Q: The target is the transcriptional regulator MraZ from Dictyoglomus.

Target sequence: MFVGEYYHSLDEKGRLIVPNNFRQLLGETFYLTRGFERCLNIYTITDWNNFSEIISSFSPTDDLMRRLCRFWFSGSVQVTTDKLGRILIPSFLIDYAELYKDVVIIGAGRHIEIWAKERWEEFNKEENILESMKEINEKVSELWKR

Starting minibinder: MSYTEKIKAALEELAELFEEYQELEDSDDGYYDSPEIKKAVRKIQIAKSELEDLIFEYIEAKKQ

A: All structures and binding outcomes here are computed predictions, not measurements.

Q: How would predicted binding shift with L14E+K48R?

A: It would likely weaken, so the starting design remains the template. Binder Leu14 rests on target Phe36, a contact glutamate loses. Binder Arg48 reaches that ring but gives up lysine's salt bridges to target Glu37 and Glu113, and the binder shifts. Either loss could matter.

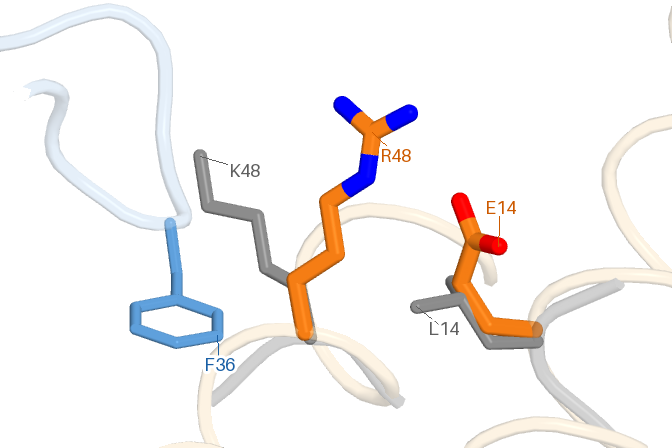
L14E+K48R near target Phe36, with the old binder overlaid on the new pose, old side chains gray, new ones orange and target residues blue. Only one of the repeated predictions is pictured each time, with dashes for its possible hydrogen bonds; the discussion ignores those that don't recur across predictions.

Q: Does T4R+Q45A raise, lower or preserve predicted binding?

A: It raises predicted binding, and this mutant becomes the template. Where binder Thr4 only grazes target Phe58, the longer arginine lies against it and hydrogen-bonds to target Ser57, a plausible gain. Binder Ala45 keeps glutamine's contact with target Glu37.

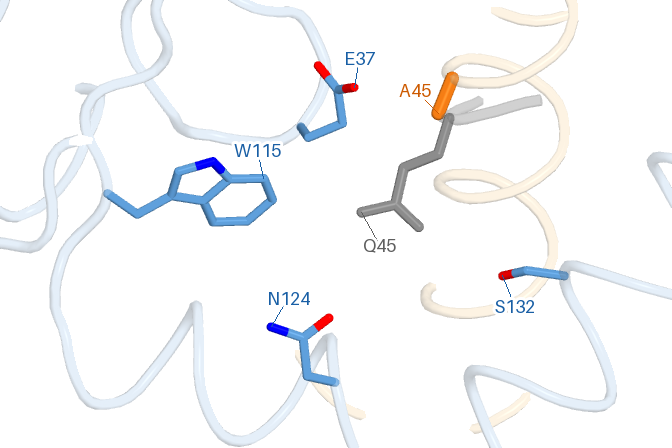
Q45A with target Glu37, Trp115, Asn124 and Ser132.

Q: Is K38F+L51Y expected to bind less well than the template?

A: Yes, weaker binding is predicted. In the binder's second helix, Phe38 trades lysine's salt bridge to target Glu122 for contact with target Phe123 and Asn128. Binder Leu51 sits against target Trp72, which tyrosine merely brushes, suggesting that the larger ring fits poorly.

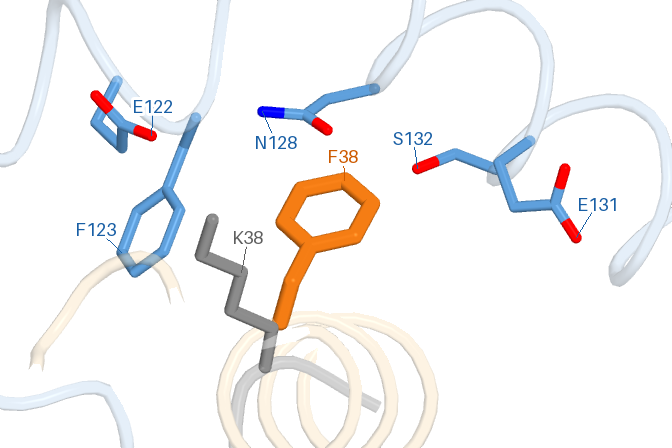
K38F with target Glu122, Phe123 and Asn128.

Q: What would F18H+Y21F do to binding?

A: It is predicted to strengthen it, and both substitutions join the template. In the binder's first helix, His18 keeps target Phe36 and Phe71 as neighbors but loses Leu68. Binder Phe21 settles against target Glu37 and Arg38, whereas tyrosine only skims the surface. Dropping the hydroxyl may let the ring sit closer.

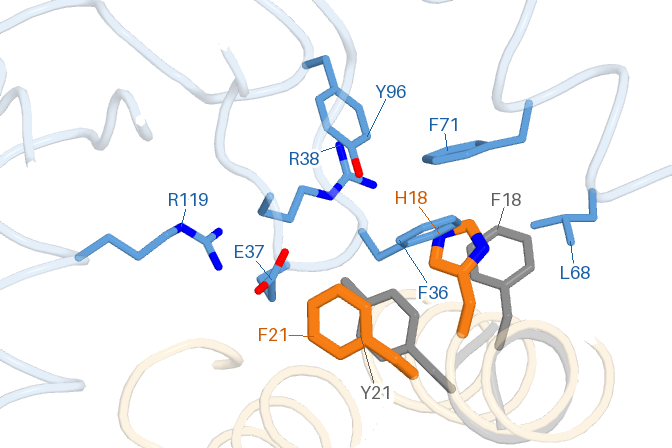
F18H+Y21F with target Phe36, Glu37, Arg38 and Phe71.

Q: Does computed binding rise, fall or hold with R4I+Y32G?

A: It is predicted to fall. Binder Ile4 still meets target Phe58 but loses the hydrogen bond to Ser57. In the binder's loop, glycine removes the ring that lies against target Arg119 and Glu122, and may also loosen the backbone.

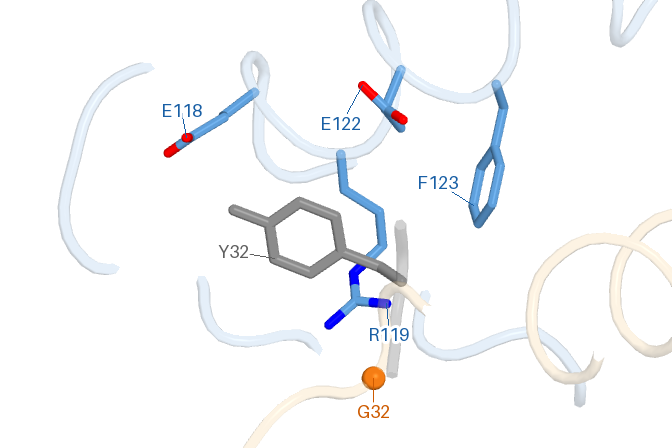
Y32G with target Glu118, Arg119, Glu122 and Phe123.

Q: Is E25N+D33N expected to bind more weakly than the template?

A: Yes, that is the prediction. Binder Asn25 exchanges glutamate's salt bridge with target Arg38 for a hydrogen bond to target Arg119, perhaps a poor replacement for paired charges. In the binder's loop, Asn33 retains little of aspartate's contact with target Glu122.

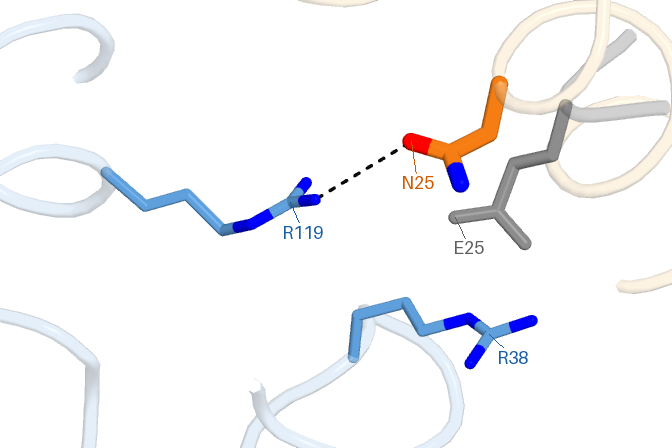
E25N with target Arg38 and Arg119.

Q: How would predicted binding respond to L11M+K48Y?

A: It would probably strengthen, and this mutant becomes the template. Binder Met11 touches the same target residues as leucine: Ile55, Phe58, Met65 and Leu68. Binder Tyr48 gives up lysine's salt bridges to nestle among target Phe36, Phe51, Trp72 and His111, hydrogen-bonding to target Tyr43. That aromatic pocket seems suited to a ring with a polar tip, though methionine may contribute too.

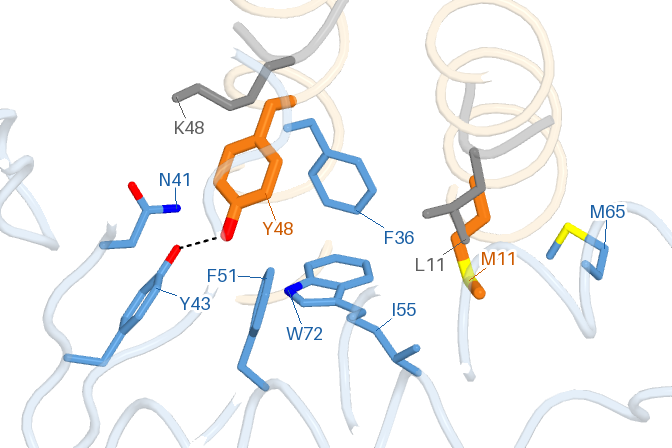
L11M+K48Y with target Phe36, Tyr43, Phe51, Ile55, Met65 and Trp72.

Q: Does E19S+L51F raise, lower or preserve computed binding?

A: It lowers predicted binding sharply. Serine is too short and uncharged to replace binder Glu19, which touches target Leu64 and pairs with target Arg67. Binder Phe51 keeps leucine's contact with target Trp72 and adds target Phe51 and Ile55, but binder Met11 loses that isoleucine, which may indicate crowding.

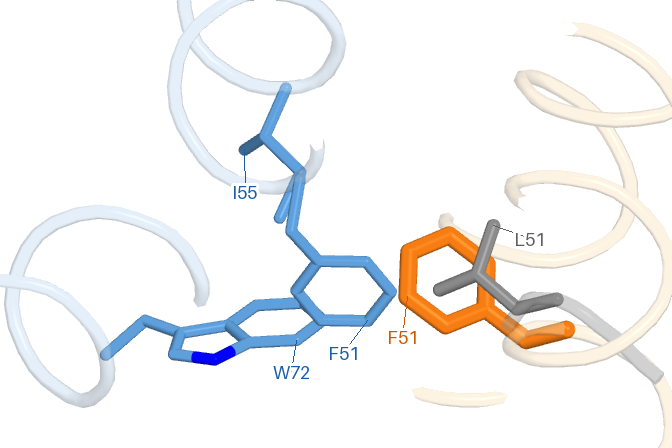
L51F with target Phe51, Ile55 and Trp72.

Q: Is E12Y+Y48L predicted to bind less well than the template?

A: No, comparable binding is predicted, and the template stays. Binder Tyr12 replaces a like-charge encounter with target Asp62 by a hydrogen bond, and touches target Leu64 and Met65. Binder Leu48 keeps only Trp72 of the target's aromatic pocket. A gain at one site may offset a loss at the other.

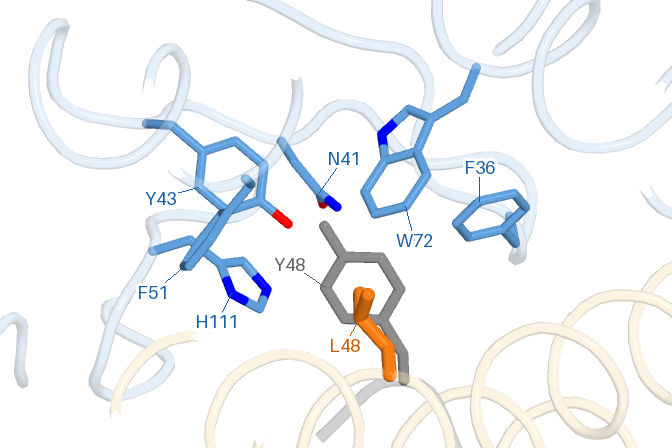
Y48L with target Phe36, Tyr43, Phe51, Trp72 and His111.

Q: How would predicted binding shift with R4A+E52D?

A: It would likely weaken greatly. Binder Ala4 loses the hydrogen bond to target Ser57 and most contact with Phe58. Binder Asp52 forms a salt bridge with target Arg110 but lacks glutamate's hydrogen bonds to target Tyr43 and His111. Since the charge is unchanged, reach may be what matters there.

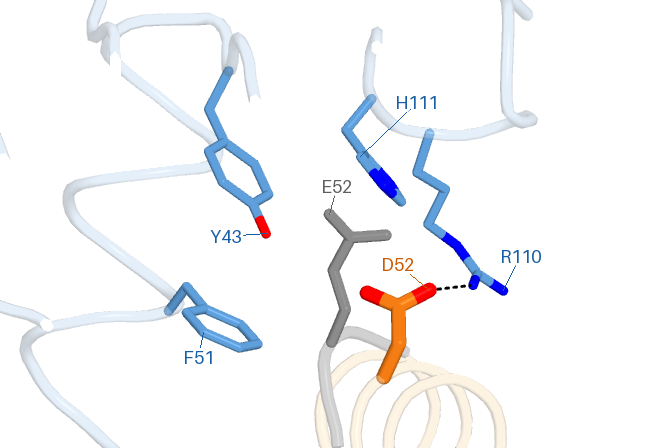
E52D with target Tyr43, Phe51, Arg110 and His111.

Q: Does M11E+E52D increase, reduce or maintain modelled binding?

A: It greatly reduces predicted binding, and the binder adopts a different pose. Its residue 11 leaves the target's hydrophobic patch to pair with target Arg38, while its Asp52 again lacks glutamate's hydrogen bonds. The cost of burying a charge could explain the move.

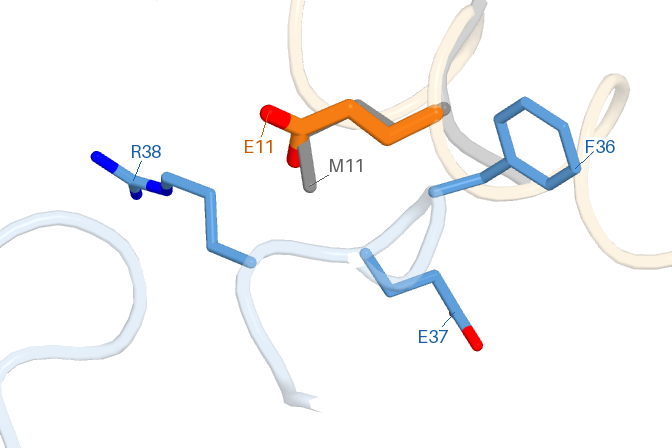
M11E near target Phe36, Glu37 and Arg38, with the old binder overlaid on the new pose.

Q: Is R42A+E52R expected to bind less well than the template?

A: Yes, far weaker binding is predicted. Binder Ala42 keeps little of arginine's contact with target Ile129. Binder Arg52 still touches target Tyr43 and His111 but without the hydrogen bonds, and its positive charge may be unwelcome near target Arg110.

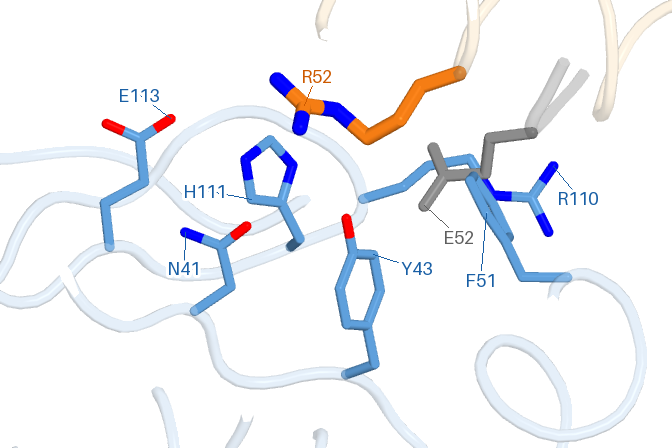
E52R with target Tyr43, Phe51, Arg110 and His111.

Q: What happens to binding with L51T+I59F?

A: It is predicted to weaken greatly. The smaller, polar Thr51 of the binder loses target Trp72, and binder Leu14 also parts from target Leu68 and Trp72. Binder Phe59 keeps target Asn50 and Ile54 and adds Glu53, apparently too little to make up for the lost hydrophobic contacts.

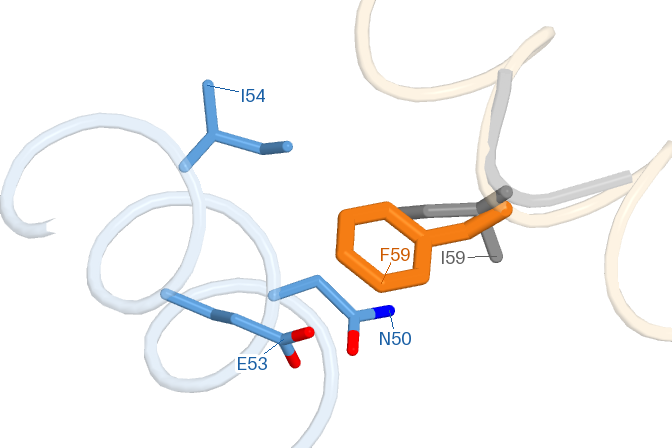
I59F with target Asn50, Glu53 and Ile54.

Q: Does S34F+I55W raise, lower or preserve computed binding?

A: It lowers predicted binding drastically. No reliable bound arrangement emerges, so new contacts cannot explain the result. In the template, the binder's loop residue Ser34 has no stable target partner, while binder Ile55 fits against target Phe51, Ile54 and Ile55. Tryptophan might be too bulky there.

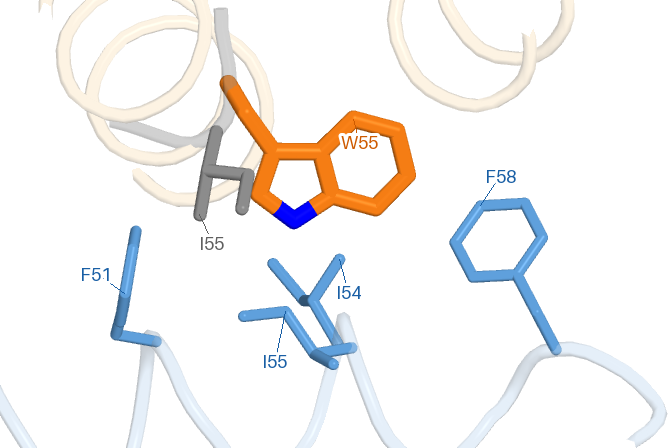
I55W with target Phe51, Ile54, Ile55 and Phe58, the mutant overlaid on the template's pose.

Q: Would R4Y+Y48W be expected to bind less well than the template?

A: Yes, it is predicted to bind much more weakly. Binder Tyr4 keeps target Phe58 but not the hydrogen bond to Ser57. Binder Trp48 holds only Phe36 and Trp72 in the target's pocket, and the pose shifts, perhaps to accommodate the larger ring.

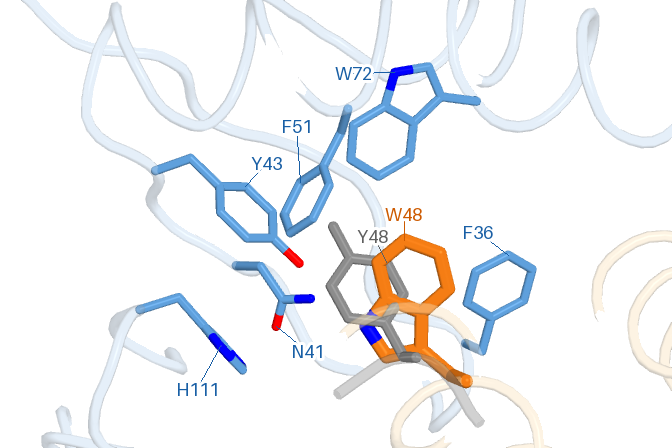
Y48W with target Phe36, Tyr43, Phe51, Trp72 and His111.

Q: How would predicted binding change with E25P+Y48W?

A: It would likely drop steeply. Binder Pro25 loses the salt bridge to target Arg38 and may distort its own helix. Here binder Trp48 keeps the hydrogen bond to target Tyr43 and most pocket contacts, losing target His111. Both Trp48 mutants fare badly, but neither isolates that substitution.

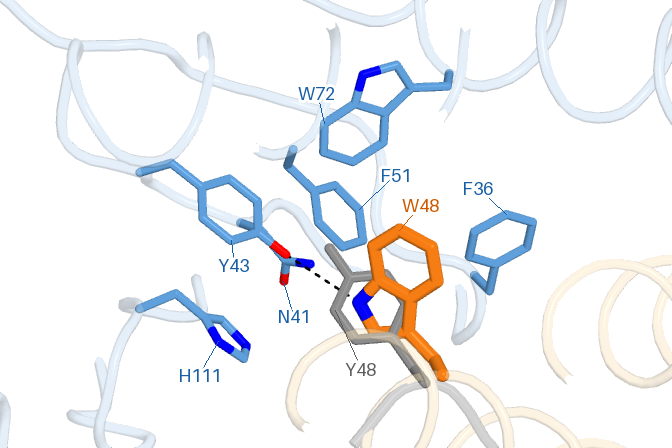
Y48W with target Phe36, Asn41, Tyr43, Phe51, Trp72 and His111.

Q: Which design comes out best overall?

A: The one carrying T4R+L11M+F18H+Y21F+Q45A+K48Y, predicted to bind far better than the start, with a confidently modelled interface.

Final sequence: MSYREKIKAAMEELAELHEEFQELEDSDDGYYDSPEIKKAVRKIAIAYSELEDLIFEYIEAKKQ

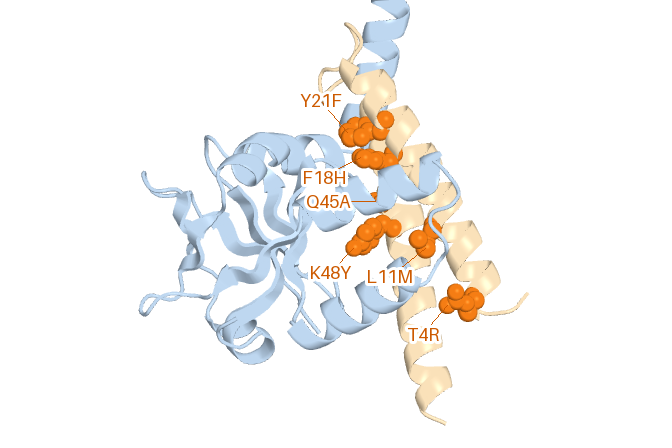
The whole final complex, with the target pale blue, the binder pale orange and side chains that differ from the start as orange spheres.

Q: What does this target want from a binder?

A: The predictions favor a well-fitted hydrophobic center, though paired substitutions make each position's role an inference. On the binder, that means methionine or leucine at 11 against target Met65 and Leu68, leucines at 14 and 51 against target Trp72, and Ile55 against target Phe51 and Ile54. Binder Tyr48 suits the aromatic pocket, while His18 and Phe21 lay their rings on target Phe36 and Arg38, respectively.

Around that center, they favor side chains long enough to reach polar partners: binder Arg4 to target Ser57, binder Glu19 and Glu25 to target Arg67 and Arg38, and binder Glu52 to target Tyr43 and His111. Binder Tyr32 adds a loop contact around target Arg119.

They disfavor mutants that put charge at binder positions 11 or 14, shorten Glu52 or reverse its charge, remove the outer salt bridges, replace Leu51 with a ring or a small polar residue, or put tryptophan at 48 or 55.